Substitutions in an antibody Fv designed against a Microcystis protein

The target is a DUF1830 domain-containing protein from Microcystis: MSNATVNQAIINCVYVNSTEKTAILKNNFDLIGQRRERVVEVGEKIFFKAPEWGHLEIFTYEMATMILEDRIPCRELAI

The starting Fv, numbered sequentially along each chain, is: VH: QVQLVQSGAEVKKPGASVKVSCKASGYTSTSYLMVWVRQAPGQGLEWMGDLIVKRNKAFYSENFKGRVTMTRDTSTSTVYMELSSLRSEDTAVYYCARLDFDDDYSMHWGQGTLVTVSS VL: DIQMTQSPSSLSASVGDRVTITCQASQDVSDELSWYQQKPGKAPKLLIYYADNLEDGVPSRFSGSGSGQDYTLTISSLQPEDFATYYCLQDKKVKRTFGQGTKLEIK

Folding the sequences together gives this model.
């Protein structure tokens, strides 16, 4: 049994791509009905659910190489 | 019952600022946005910005070129929208709306605030 | 920015008619599309969210459909209280944009 079910409440989050590049988002968690990887284009936003302990990794491409730009605690993206 | 009550109508001169309040009551949700939308007479709806009240984080429409500021007072369950450097084309009804995420996607609107800008 | 074009801009219809209103986005909005009803002197009211989900309390004669760039609001049998202006809204971009509105009038 996964103990993730007893850790913390699920929170509602929003990520806004305020960069000038396409962002590839990767979760460090799994939730039913949500993809672990999402693409958010420039100026787009995405609403998602996360455990309070979750993190979101933000990747972009630089000359065909995927670069980790940021790792954000999901609680900093909470609504 | 749940409601959003906005401050009363205002008449302003060009160059002034206006601050519209939006007070919430009866809500139990914890995940929500406050959305501001305006409507000029006889015209459609125009988005002004969103406020994540919990984090005091705002996203503004670039159409207003930095003239909009959204703030909160959590002690009174009130949010504010301030529009500066008013012009005659800012004459409109200003609405606040609450977009709730807790269980369902639901939305409740304030009654609107008429702001008239005239010389 | 995403432009939202509604068609028609106005129409006249009779009670009992089936009415369709379309909304075309200038780019894919991936079902981040909602429909609002507004009566004169009143705030807008949410009808449909995420393209085809009916908000609680909205009559089942309202339905939404479409995907990508092309979306439709349908009223299956028009009632007297349905005469209003209808707006679509995209929420794919941070900057939310409304369609220009469709005024539905009694014939």
């Amino acid at each position: 049994m996964s103990n993730a079910t007893v850790n913390q409440a699920i929170i509602n989050c929003v990520y806004v791509n305020s960069t000038e590049k396409t962002a590839i988002l990767k979760n460090n968690f799994d939730l039913i009905g949500q993809r672990r990887e999402r693409v958010v284009e420039v100026g787009e936003k995405i609403f998602f659910k996360a455990p309070e302990w979750g993190h979101l990794e933000i990747f972009t491409y630089e000359m065909a190489t995927m670069i980790l730009e940021d790792r954000i605690p999901c609680r900093e993206l909470a609504i | 019952q749940v409601q959003l009550v906005q401050s009363g109508a205002e008449v302003k001169k060009p160059g002034a600022s206006v601050k519209v309040s939006c007070k919430a009551s009866g809500y139990t949700s914890t995940s929500y946005l406050m959305v501001w939308v305006r409507q000029a007479p006889g015209q459609g709806l125009e988005w002004m910005g969103d406020l994540i009240v919990k984090r005091n984080k705002a996203f503004y429409s670039e159409n207003f070129k930095g003239r909009v500021t959204m703030t909160r007072d959590t002690s009174t369950s009130t949010v504010y929208m301030e529009l500066s450097s008013l012009r005659s084309e800012d004459t409109a009804v200003y609405y606040c709306a609450r977009l709730d995420f807790d269980d369902d996607y639901s939305m409740h609107w304030g009654q609107g605030t008429l702001v008239t800008v005239s010389s | 920015d995403i432009q939202m074009t509604q068609s028609p801009s106005s129409l006249s219809a009779s009670v009992g008619d089936r009415v369709t209103i379309t909304c075309q986005a200038s780019q894919d909005v991936s079902d981040e599309l909602s429909w609002y009803q507004q009566k004169p002197g009143k705030a807008p009211k949410l009808l449909i969210y995420y393209a085809d989900n009916l908000e609680d309390g909205v009559p089942s004669r309202f339905s939404g459909s479409g995907s990508g760039q092309d979306y439709t609001l349908t009223i299956s049998s028009l009632q007297p209280e349905d005469f209003a202006t209808y707006y679509c809204l995209q929420d794919k971009k941070v900057k939310r944009t409304f369609g220009q509105g469709t005024k539905l009038e009694i014939k």

Every structure and outcome here is a computational prediction, unconfirmed by experiment.

The first mutant changes F to Y at VH position 101 and V to L at VL position 94. The phenylalanine rests against target N12, F47 and I79; the valine contacts target V16, G43 and K45. Predicted binding moves sharply downward from the start. No reliable pose emerges, but both sites may lack room for larger side chains.

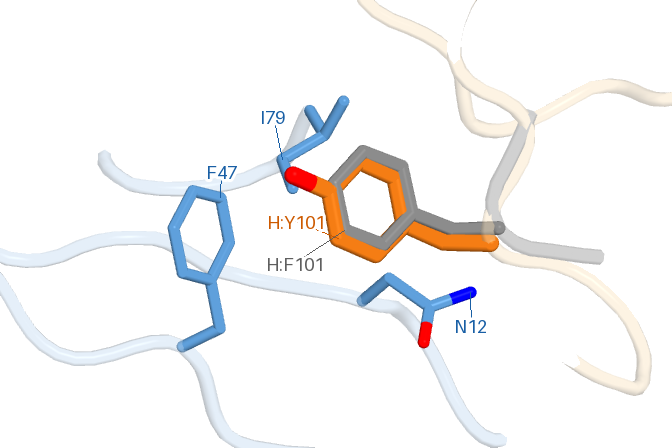
F to Y at VH position 101, with the old side chain gray, the new orange, and target N12, F47 and I79 blue. The close-ups each come from a single predicted structure, whose polar contacts are dashed; the discussion ignores those that don't recur across predictions.

The second mutant changes S to F at VH position 31 and K to Y at VL position 92. The serine hydrogen-bonds to target N12, and the lysine forms a salt bridge with target E44. The Fv is now predicted to bind far less readily. Its placement is uncertain; trading these polar contacts for bulky rings is plausibly costly.

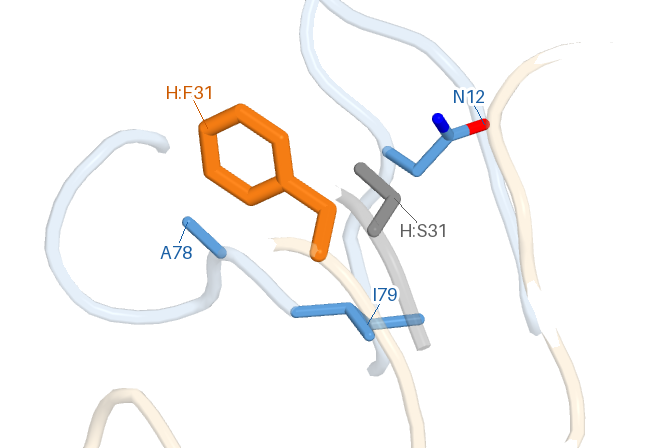
S to F at VH position 31, overlaid on the earlier pose with target N12, A78 and I79.

The third mutant changes K to R at VL position 92 and R to E at VL position 96. The lysine pairs with target E44, while the arginine lies near the likewise positive target K45. Grafting these onto the starting design improves its modelled grip, and both are carried forward. VL R92 preserves the lysine's contacts, and VL E96 replaces VL D91 as the salt-bridge partner of target K45. Turning repulsion into attraction is the likely benefit, although neither substitution is tested alone.

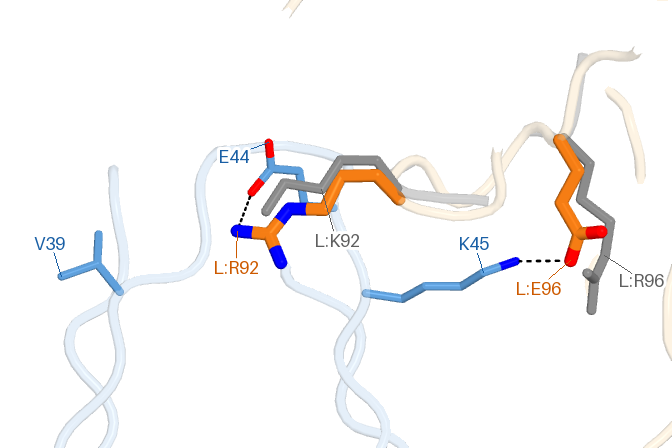
K to R at VL position 92 and R to E at 96, with target V39, E44 and K45.

The next mutant changes S to A at VH position 31, Y to D at VH 32, K to N at VL 93 and E to L at VL 96. The serine hydrogen-bonds to target N12, the tyrosine grazes target I79, the lysine contacts target V42 and E44, and the glutamate pairs with target K45. Against the best design so far, this is a much weaker predicted binder. No dependable pose results, but alanine and leucine cannot supply the side-chain hydrogen bond and salt bridge.

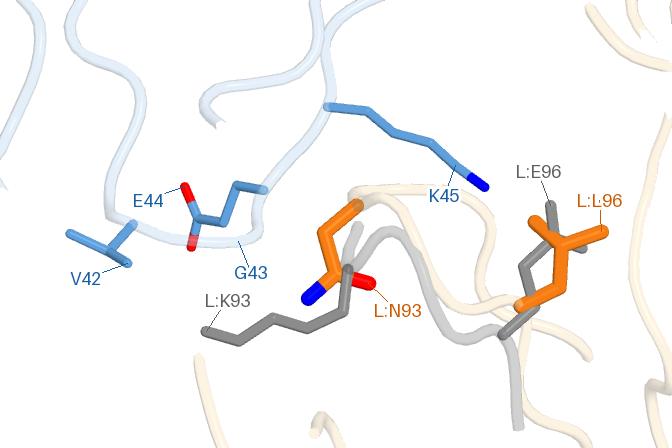
K to N at VL position 93 and E to L at 96, overlaid on the earlier pose with target V42 through K45.

Another mutant changes Y to P at VH position 32, L to A at VH 33, E to N at VL 32 and D to T at VL 91. The leucine lies against target F47 and I79; the others only brush the target. Computed binding falls steeply. The complex is poorly defined, though lost hydrophobic contact or a proline-distorted loop could be responsible.

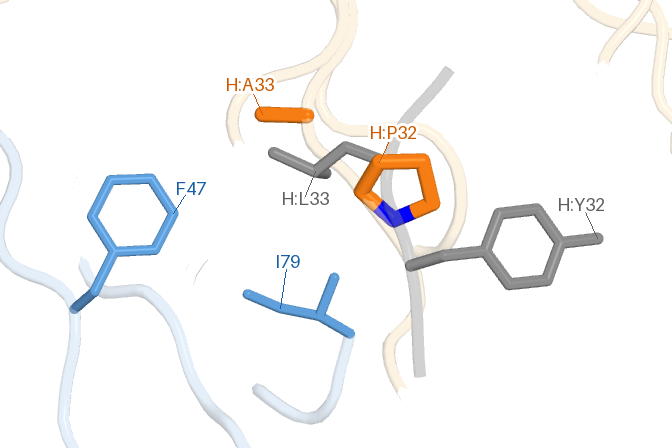
Y to P at VH position 32 and L to A at 33, with target F47 and I79.

The sixth mutant changes Y to S at VH position 32, which skims target I79, and R to Y at VH position 55, which hydrogen-bonds to the backbone of target E76 and A78. The Fv is expected to bind much less readily. Its new contacts are uncertain, but tyrosine probably cannot bridge backbone carbonyls as arginine can.

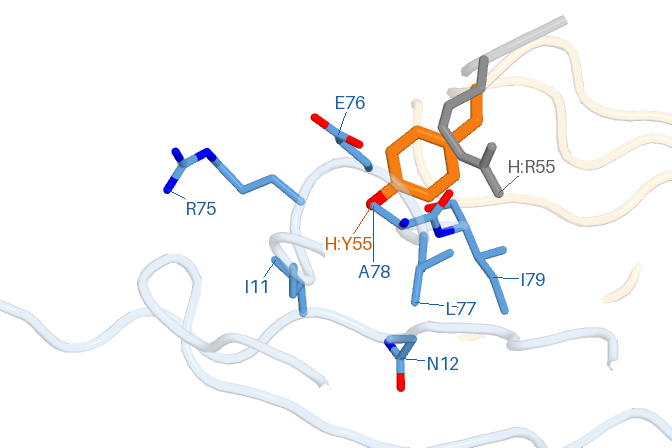
R to Y at VH position 55, overlaid on the earlier pose with target R75 through I79.

The seventh mutant changes F to Y at VH position 101, against target N12, F47 and I79, and V to I at VL position 94, against target V16. Adding these greatly loosens the predicted grip, leaving no trustworthy pose. As in the first mutant, a buried hydroxyl and crowding at VL 94 remain inseparable explanations.

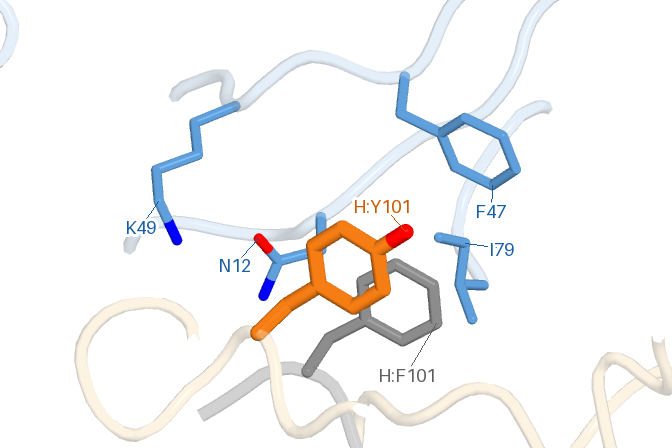
F to Y at VH position 101, with target N12, F47, K49 and I79.

The eighth mutant changes S to L at VH position 31 and K to Q at VL position 93. The old residues hydrogen-bond to target N12 and the target V42 backbone, respectively. This is a far weaker modelled binder than the best design so far. Its geometry is unresolved; leucine's missing hydroxyl or glutamine's shorter reach may matter.

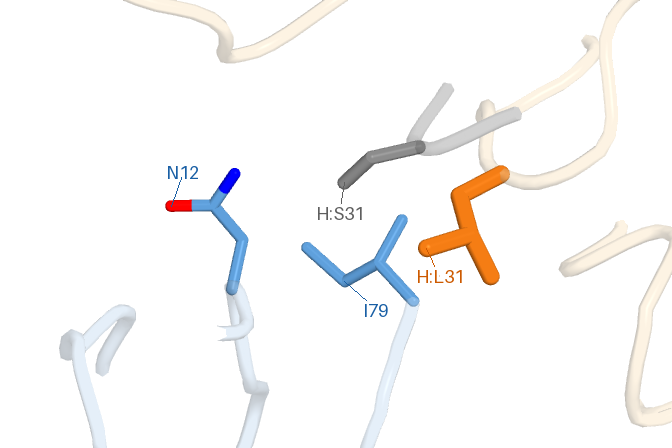
S to L at VH position 31, with target N12 and I79.

The ninth mutant changes R to Y at VL position 92, the partner of target E44, and V to R at VL position 94, which rests on target V16. Predicted binding drops a long way. No convincing pose is found, but removing a salt bridge and putting a long, charged residue at a hydrophobic contact could both hurt.

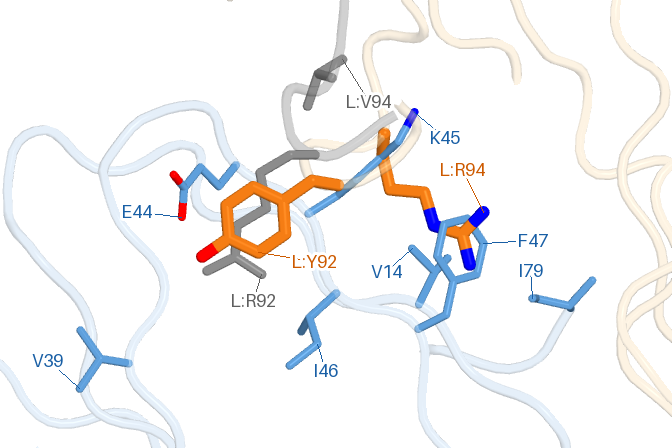
R to Y at VL position 92 and V to R at 94, overlaid on the earlier pose with target V14, E44, K45 and F47.

The tenth mutant changes S to L at VH position 31, hydrogen-bonded to target N12, and I to V at VH position 52, set against target I79. The Fv is computed to bind far less readily and cannot be placed reliably. Besides the loss of the hydroxyl, the shorter valine may cover target I79 less well.

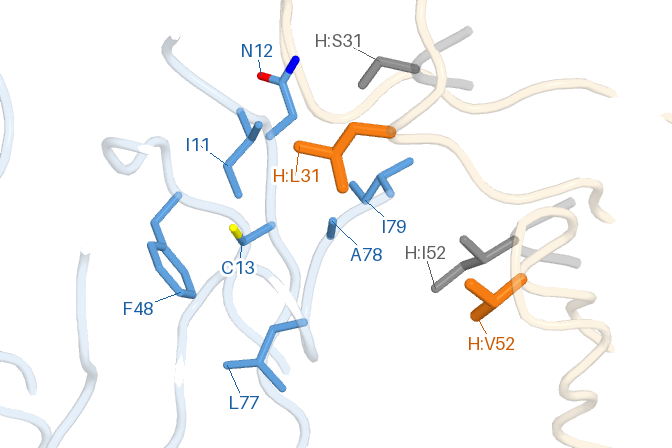
S to L at VH position 31 and I to V at 52, overlaid on the earlier pose with target N12, L77 and I79.

The next mutant changes R back to K at VL position 92, paired with target E44, and K to E at VL position 95, which has no persistent target contact. Together they tighten the predicted grip, and both are kept. VL K92 retains the arginine's contacts, VL E95 still lacks a stable partner, and VL V94 loses a backbone hydrogen bond to target K45. These contacts do not explain the gain.

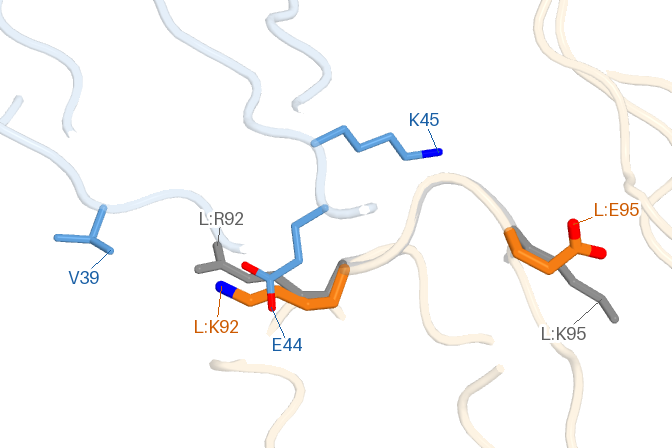
R to K at VL position 92 and K to E at 95, with target V39, E44 and K45.

The twelfth mutant changes D to T at VH position 103, which lacks lasting target contact, and K to M at VL position 93, which hydrogen-bonds to the target V42 backbone and leans on target E44. It is a roughly equivalent predicted binder and is not kept. The methionine lies against target G43 and E44, while VL E96 loses its close packing with target K45. New packing may offset the lost hydrogen bond.

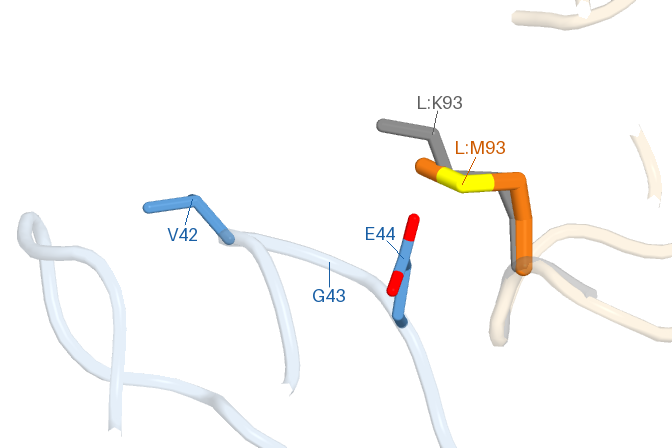
K to M at VL position 93, with target V42, G43 and E44.

The thirteenth mutant changes S to N at VH position 31 and D to Q at VL position 91. The serine now hydrogen-bonds to both target N12 and the target I79 backbone; the aspartate grazes target K45 and F47. Modelled binding moves far downward. The asparagine makes neither bond, VH D50 loses its salt bridge to target K45, and VH K54 its hydrogen bond to target I79. New backbone hydrogen bonds from VL K93 and V94 to target K45 apparently cannot compensate.

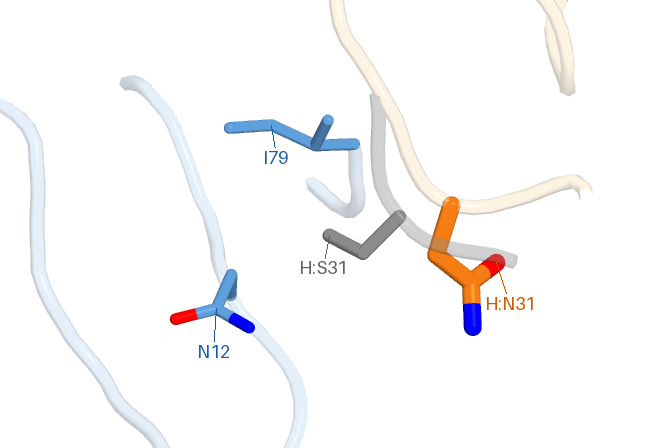
S to N at VH position 31, with target N12 and I79.

The fourteenth mutant changes V to P at VH position 53, E to K at VL 32, K to R at VL 92 and K to M at VL 93. The first two have no consistent target contact; both lysines touch target E44, and VL K93 also bonds to target V42. The Fv is predicted to bind more readily, and all four are retained. VL R92 keeps the salt bridge, VL M93 lies along target G43 and E44, and VL K32 brushes target K45 and I46. Proline might stiffen its loop, but no single substitution can be credited.

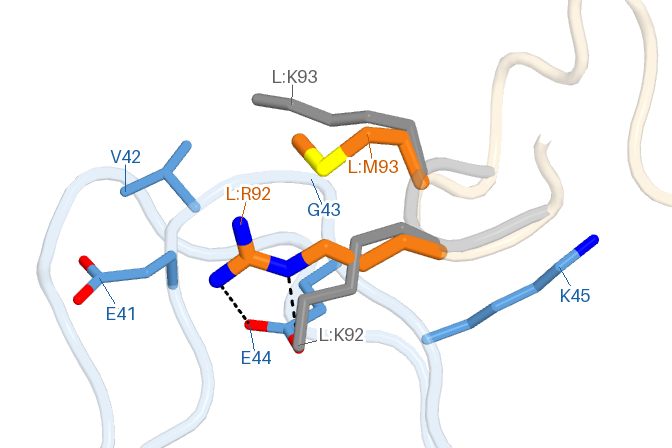
K to R at VL position 92 and K to M at 93, with target E41 through K45.

The fifteenth mutant changes T to I at VH position 30 and Y to R at VH position 32, both in glancing contact with target I79. Introducing them loosens the computed grip severely. The new residues also only graze it, but VH S31 loses its hydrogen bond to target I79 and VH L33 its packing against target F47, suggesting a shifted loop.

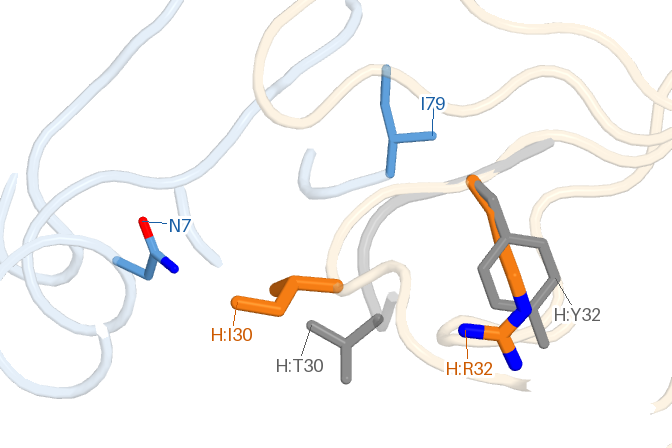
T to I at VH position 30 and Y to R at 32, with target N7 and I79 and the old binder overlaid on the new pose.

The fourteenth mutant is the best overall, with far better predicted binding than the start. It carries VH P53 and VL K32, R92, M93, E95 and E96: VH: QVQLVQSGAEVKKPGASVKVSCKASGYTSTSYLMVWVRQAPGQGLEWMGDLIPKRNKAFYSENFKGRVTMTRDTSTSTVYMELSSLRSEDTAVYYCARLDFDDDYSMHWGQGTLVTVSS VL: DIQMTQSPSSLSASVGDRVTITCQASQDVSDKLSWYQQKPGKAPKLLIYYADNLEDGVPSRFSGSGSGQDYTLTISSLQPEDFATYYCLQDRMVEETFGQGTKLEIK

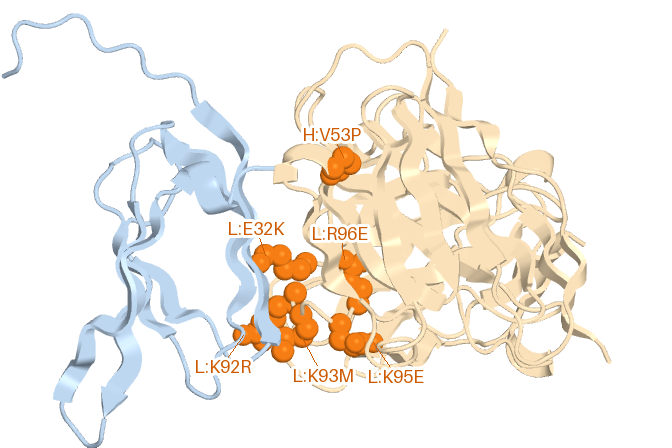
The final complex, with the target pale blue, the binder pale orange and side chains differing from the start as orange spheres.

The predictions favor complementary charges along the target's E44 and K45 strand: lysine or arginine at VL 92 for the former, and acidic residues at VL 96 and VH 50 for the latter. Beside these, VL 93 accepts lysine or methionine, and VL V94 and VH F59 cover target V16. Around target F47 and I79, the favored designs keep hydrophobic VH L33, I52 and F101, while VH S31, K54 and R55 hydrogen-bond to the target's C-terminal backbone, the small serine also reaching target N12.

The predictions disfavor a positive charge at VL 96, tyrosine at VL 92 or VH 101, larger residues at VL 94, and replacement of VH S31 or Y32, although each warning rests on mutants with more than one substitution.